# A nanobody against a Mycolicibacter tail assembly chaperone

A lysine stood out on this target, a tail assembly chaperone from Mycolicibacter. It sat on a strand beside aromatic residues and acidic helices, and a nanobody's CDR3 loop ran alongside it. Every structure and binding change here was computed by a model rather than measured.

Target sequence: MSDDVTVDRPEFGNYPAGTEVFSAKFDAEDFLDPEFNDGREYPDGAIISIKRGKPIPQAWIIRHAGMDYDLRLKLYLKIFADDDALMAIFDLNDEAYKEFFDAWDEDGGVTPGKSPRSTKPSKRKKRR

Starting nanobody: QVQLQESGGGLVQPGGSLRLSCAASGDILSNYVVGWYRQAPGHQRELVAVKKNGRPGKYTESVKGRFTISRDNARKMVYLQMNSLKPEDTAVYYCNAERRYYTGPLSDDTDYWGQGTQVTVSS

Structure prediction before any mutation:
């Protein structure tokens, strides 16, 4: 017999066998309205998986110090997430997005307040 | 190894009230979405209420305004206050906890159910 109340959530994020992943269950309400998601809908919610995080190496931060914040964040996230997972992550509403990354940072041992996602630079890195 | 135990069910007259309680073992409530489901004879189990930590409860339409889900993380309790009960609310009520975040390659158990408590609204 099939499970009576089990939600069969589509899964996002595919990784080689043995990869340590961090997974989150989302419901339909956790996603932005389809007009903000290029028409994508999540009526059954989703399971989104990304690789388990790590503290960002200082050398990596220094190497990318002059990069625009949003571009650097996307580059960083591509180390841990395939394209399908990133698409689904960026389809989350603001509350679900923040909760997901707070939990991911905690799982990965990132010191609170030192995550690149916890403080966004507010000025241009280089002025002309 | 998470266990959930419901209590508070019983026989009540239409228009009456009951409060269901669900005691959880372990420290599962902060990382879990908790909920109440019910199953009447001859029917599939249906969602009644669900509660994410820090968010308002959400309810199936037939119970809105009559039922209130709450949780007490310090006491590891989930509650369902049921007011203005109707005969159609007669069912076995199940407490549920579903893990929001998890690690591991696959199918760790992320979904836990109690044994159920009977609620009967009848003459």
């Amino acid at each position: 017999m099939s499970d009576d109340v089990t939600v069969d959530r589509p899964e996002f994020g595919n990784y080689p066998a043995g990869t340590e992943v961090f997974s989150a269950k989302f419901d339909a309400e956790d996603f932005l309205d389809p007009e903000f998601n290029d028409g994508r809908e999540y009526p059954d919610g989703a399971i989104i998986s990304i690789k388990r995080g790590k503290p960002i190496p200082q050398a990596w931060i220094i190497r990318h110090a002059g990069m625009d914040y949003d571009l650097r964040l996307k580059l960083y996230l591509k180390i841990f997430a395939d394209d399908d997972a990133l698409m689904a992550i960026f389809d989350l509403n603001d509350e679900a997005y923040k909760e997901f990354f707070d939990a991911w940072d905690e799982d990965g041992g990132v010191t609170p307040g030192k995550s690149p996602r916890s403080t966004k630079p507010s000025k241009r890195k280089k002025r002309r | 190894q998470v266990q959930l135990q419901e209590s508070g069910g019983g026989l009540v007259q239409p228009g009456g009230s009951l409060r269901l309680s669900c005691a959880a073992s372990g420290d599962i409530l902060s990382n879990y979405v908790v909920g109440w489901y019910r199953q009447a004879p001859g029917h599939q189990r249906e969602l009644v209420a669900v509660k994410k930590n820090g968010r308002p409860g959400k309810y199936t339409e037939s119970v809105k305004g009559r039922f209130t889900i709450s949780r007490d993380n310090a006491r590891k309790m989930v509650y369902l206050q049921m007011n203005s009960l109707k005969p159609e609310d007669t069912a076995v009520y199940y407490c549920n906890a579903e893990r929001r975040y998890y690690t591991g390659p696959l199918s760790d158990d992320t979904d836990y159910w109690g044994q159920g408590t009977q609620v009967t609204v009848s003459s």

Residues are numbered sequentially along each chain, without an antibody numbering scheme. The lysine was target Lys25. The nanobody's CDR3 made backbone hydrogen bonds to it and to Val21 and Ser23, while CDR2 set positive charges against the acidic helices. Each round began from the best sequence so far, the working design.

## R100M

R100M, in CDR3, was predicted to be harmless, and the working design stayed unchanged. Methionine gave up arginine's salt bridge to target Glu99, but kept the backbone bond to target Lys25 and packed against that residue. The bridge therefore seemed dispensable.

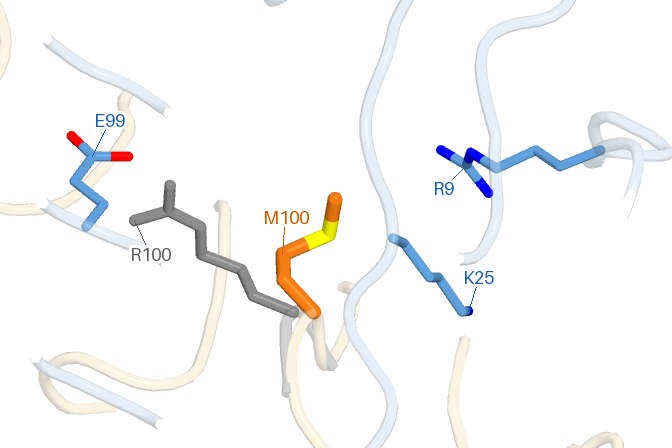
R100M near target Arg9, Lys25 and Glu99, with the old side chain gray, the new one orange and target residues blue. Dashes in these pictures mark polar contacts in a single prediction; some don't hold up in repeat predictions, and the text doesn't count them.

## K58G, R100E and Y102M

Together, K58G in CDR2 and R100E and Y102M in CDR3 scored far below the working design. No reliable complex emerged. Lys58 and Arg100 had paired with target Glu29 and Glu99, and Tyr102 had lain on target Ser23 and Lys25. Losing positive charge near an acidic surface may have hurt, but no substitution was isolated.

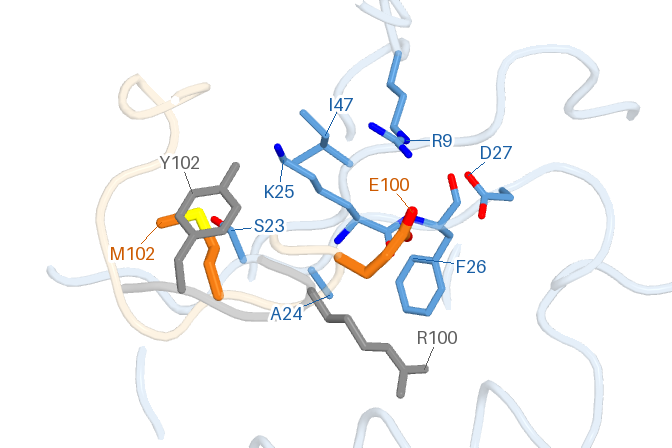
Y102M and R100E laid onto the earlier pose, near target Ser23, Lys25 and Asp27.

## Y101R

Y101R was predicted to diminish binding sharply. The model could no longer place the nanobody confidently. This CDR3 tyrosine had nestled against target Phe22, Ala24, Phe100 and Ala103, a nonpolar patch that probably suited a ring far better than a charge.

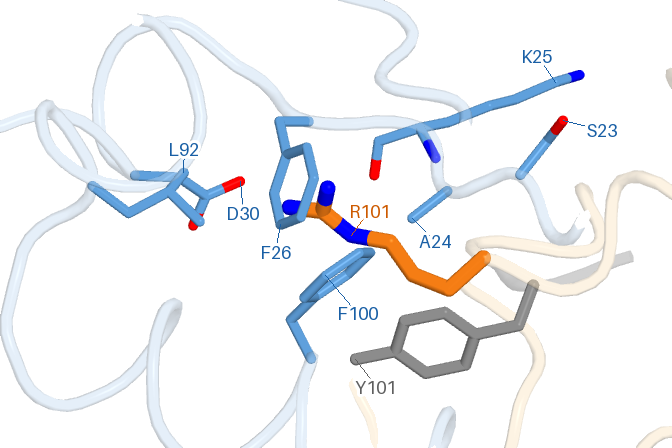
Y101R laid onto the earlier pose, near target Ala24, Phe26 and Phe100.

## V33A, Y102T and L106I

Predicted binding was stronger with V33A, Y102T and L106I, which entered the working design together. In CDR3, Thr102 kept the backbone bond to target Ser23 but lost tyrosine's packing. Ile106 settled onto target Ser23, Ala24, Lys25 and Ile47, where leucine had made no lasting contact, so the smaller neighbor perhaps made room. Position 33, in CDR1, stayed off the interface.

Nanobody Thr103 and Gly104 also gained hydrogen bonds to target Asp107 and Ser23 respectively, while framework Trp113 left target Val5. Credit could not be divided among the substitutions.

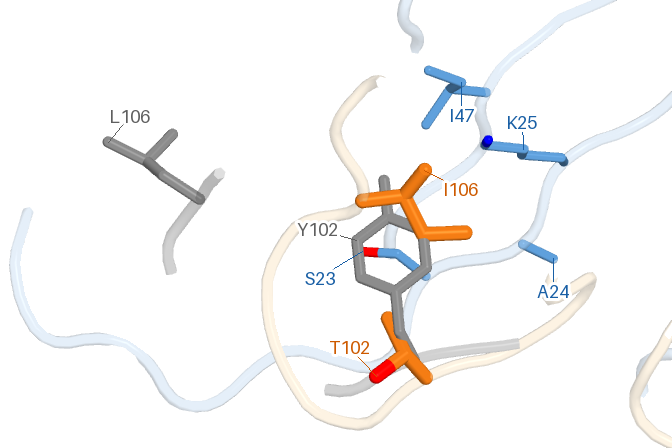
Y102T and L106I beside target Ser23, Ala24, Lys25 and Ile47.

## T103E

By the score, T103E was far inferior. No convincing binding arrangement remained. This CDR3 threonine had rested on target Arg52 and hydrogen-bonded to target Asp107. Glutamate might have paired with the arginine, but its length and repulsion from the aspartate probably mattered more.

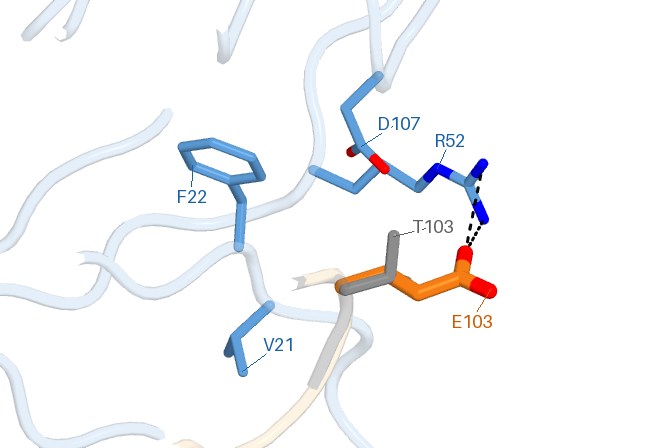
T103E near target Phe22, Arg52 and Asp107.

## E98D and G104Y

The CDR3 pair E98D and G104Y was predicted to be very harmful. The placement became uncertain. Glu98 had bridged to target Arg9 and Lys25, and Gly104 had bonded through its backbone to target Val21 and Ser23. A shorter acid might have fallen short, or a ring might have crowded the strand.

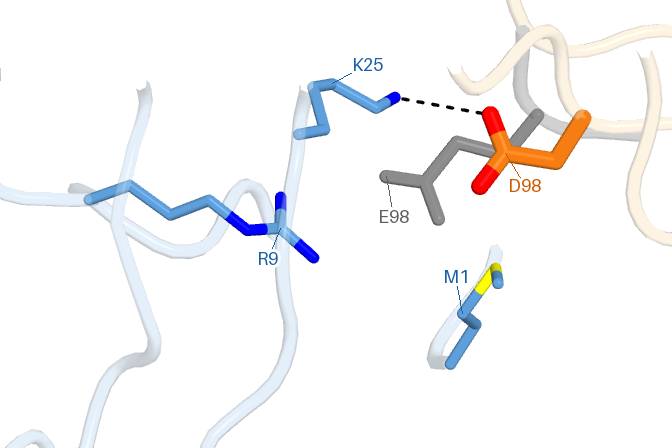
E98D near target Arg9 and Lys25.

## R99L

R99L was predicted to boost binding and was carried forward. Both side chains only grazed target Lys25, so the effect was probably indirect. Neighboring CDR3 residue Arg100 switched its salt bridge from target Glu99 to Asp27, packed on Lys25 and added a hydrogen bond to that lysine's backbone. Nanobody Glu98 lost its bridge to target Arg9 and its packing on Lys25.

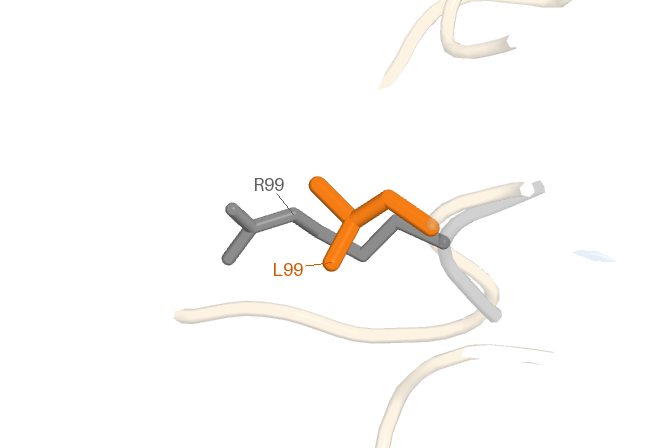
R99L, with no target residue close enough to be drawn.

## D108W

With D108W, predicted binding was much weaker, and Asp108 stayed. This CDR3 aspartate had made a salt bridge and a hydrogen bond with target Arg9, plus a backbone bond to target Lys25. Tryptophan packed against target Arg9, Gly45 and Ile47, apparently a poor exchange for those polar links.

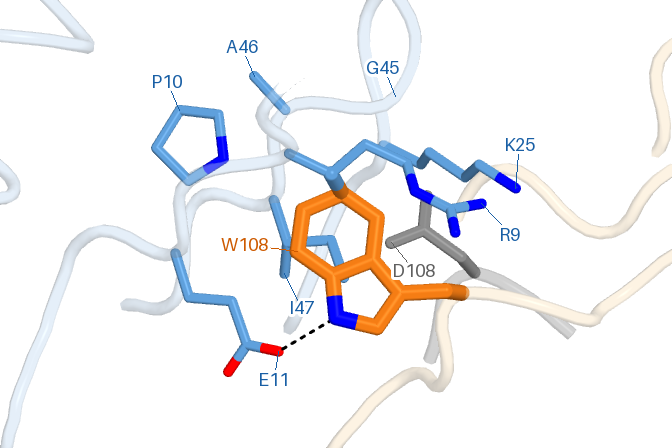
D108W near target Arg9, Lys25, Gly45 and Ile47.

## S107P

S107P scored level with the working design and was not adopted. The CDR3 serine had only brushed target Lys25 and Ile47, and proline made no steady contact, so little seemed at stake. Nanobody Lys52 picked up a salt bridge to target Glu29 without evident benefit.

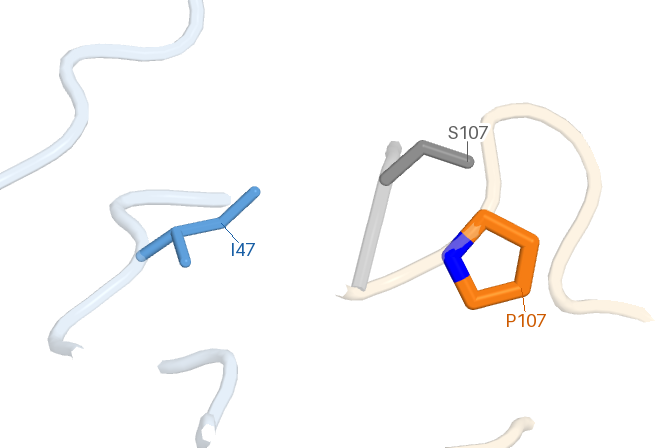
S107P near target Ile47.

## I106Y

I106Y was predicted to be harmful. Tyrosine covered target Ser23, Lys25 and Ile47, as isoleucine had. However, nanobody Arg100 returned to target Glu99, losing its Asp27 bridge and its extra contacts with Lys25. The larger ring may have nudged the loop out of its favored arrangement.

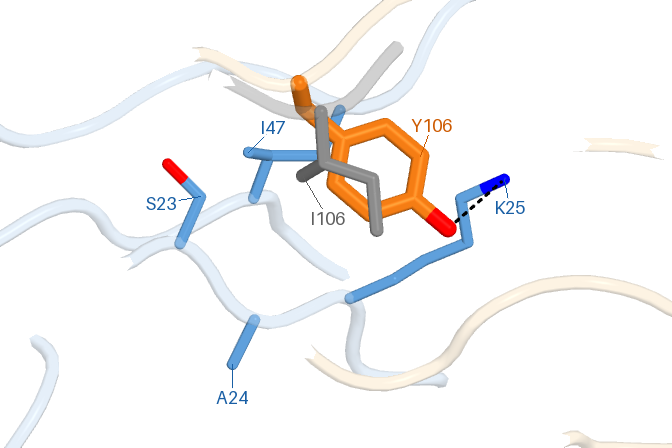
I106Y against target Ser23, Lys25 and Ile47.

## R55Y and G104Y

Combining R55Y and G104Y gave a design that scored far below the working one. It had no dependable docking position. Tyrosine could not reproduce the salt bridges from CDR2 Arg55 to target Glu95 and Glu99. Yet replacing Gly104 might also have disrupted the strand pairing, so the cause remained open.

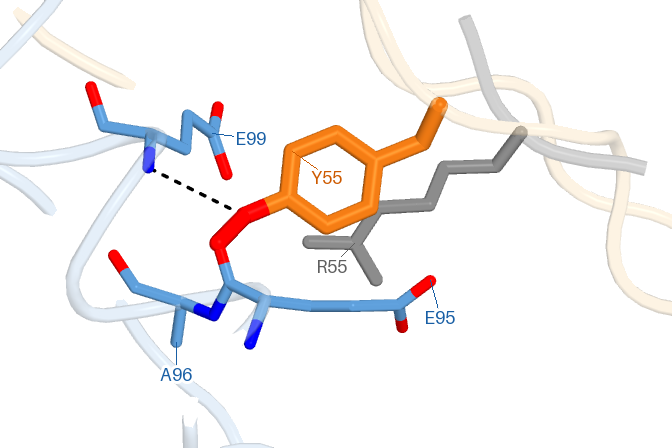
R55Y near target Glu95, Ala96 and Glu99.

## I28S and S107P

I28S with S107P was predicted to be helpful, and both joined the working design. Position 28, in CDR1, had no steady target contact before or after, and Pro107 gave up serine's faint ones. Nanobody Asp108 even lost its bridge to target Arg9. Since S107P alone had been neutral, I28S or the combination seemed responsible, but the contacts did not explain how.

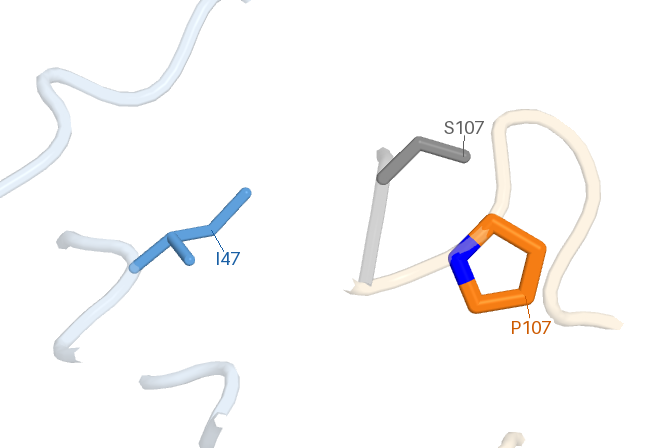
S107P near target Ile47.

## L99Q and R100V

L99Q with R100V proved inferior by the score. Position 99 still only skimmed target Lys25. Val100 kept the backbone pairing with that lysine but lost arginine's packing, extra hydrogen bond and bridge to target Asp27. Nanobody Tyr101 also left target Phe26. Valine's short reach was a plausible cause, though glutamine may have contributed.

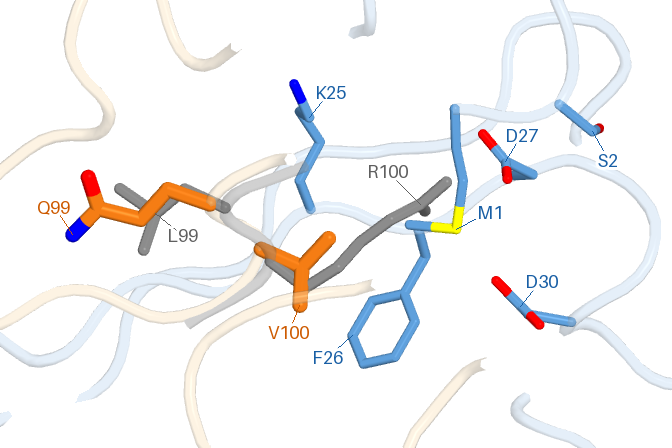
R100V and L99Q near target Lys25, Phe26 and Asp27.

## L99F and G104P

Predicted binding was far weaker with L99F and G104P. The model found no trustworthy complex. Leu99 had hardly met the target, whereas Gly104 had bonded to target Val21 and Ser23. Proline restricts the backbone and lacks an amide hydrogen, which could have broken that pairing, although phenylalanine was not tested separately.

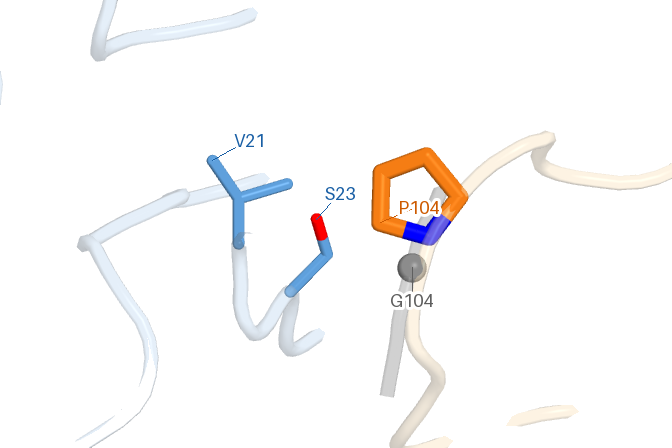
G104P beside target Val21 and Ser23.

## E98H

E98H was predicted to diminish binding. The salt bridge to target Lys25 became a hydrogen bond, probably a weaker link. Nanobody Arg100 also traded target Asp27 and its extra Lys25 contacts for bridges to Asp30 and Glu99, much as it had with I106Y.

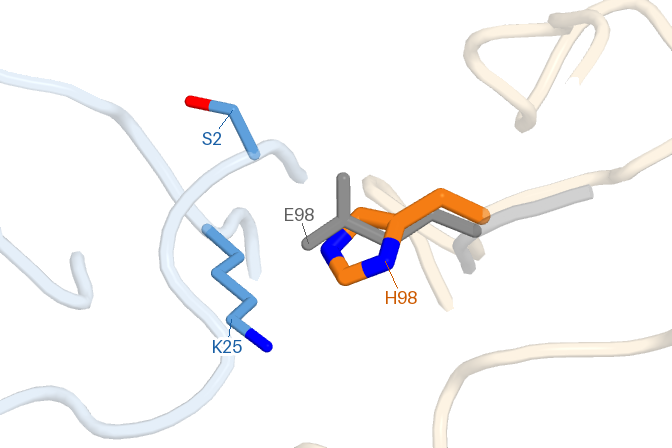
E98H near target Ser2 and Lys25.

## S30Y, P105E and D111T

S30Y, P105E and D111T together scored below the working design. In CDR1, Tyr30 packed on target Ala103, where serine had merely grazed target Glu106. In CDR3, position 105 remained marginal to target Val21 and Ser23, position 111 stayed clear, and Arg100 lost its packing on target Lys25. These contacts singled out no cause.

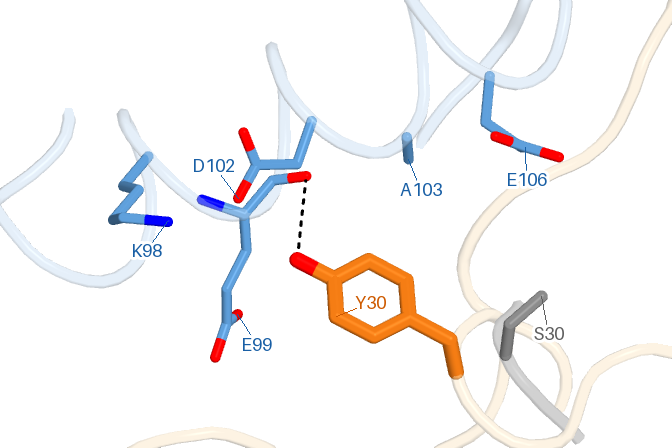
S30Y near target Glu99, Ala103 and Glu106.

## What this target wanted

The best design carried I28S, V33A, R99L, Y102T, L106I and S107P. It scored far above the start, with a confidently modelled interface.

Final nanobody: QVQLQESGGGLVQPGGSLRLSCAASGDSLSNYAVGWYRQAPGHQRELVAVKKNGRPGKYTESVKGRFTISRDNARKMVYLQMNSLKPEDTAVYYCNAELRYTTGPIPDDTDYWGQGTQVTVSS

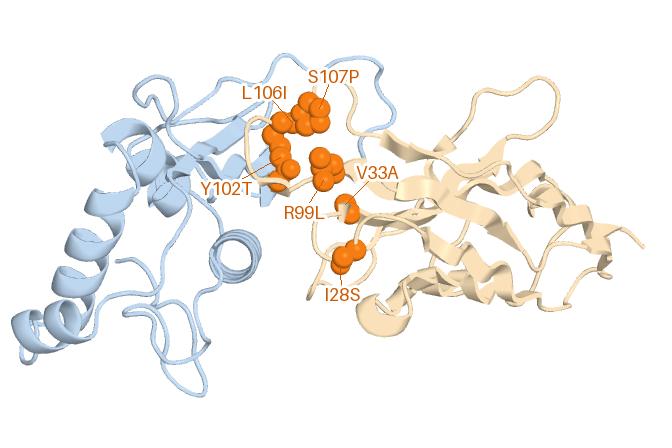
The whole final complex, with the target pale blue, the nanobody pale orange and side chains that differ from the start as orange spheres.

The predictions favored a CDR3 paired with the target's strand through the backbones of positions 100, 102 and 104. Around that pairing they favored an aromatic Tyr101 on the nonpolar patch, a small polar Thr103 by target Asp107, and a compact hydrophobic Ile106 by target Ile47. Acidic Glu98 and Asp108 suited the region of target Lys25 and Arg9. Leucine was preferred to arginine at 99, perhaps because it let Arg100 reach target Asp27. In CDR2, basic Lys52, Arg55 and Lys58 complemented the acidic surface, though none was changed alone.

The predictions argued against arginine at 101, glutamate at 103, histidine at 98 and large rings at 106 or 108. Gly104 also looked worth keeping: every variant replacing it scored far lower, although each carried a second substitution.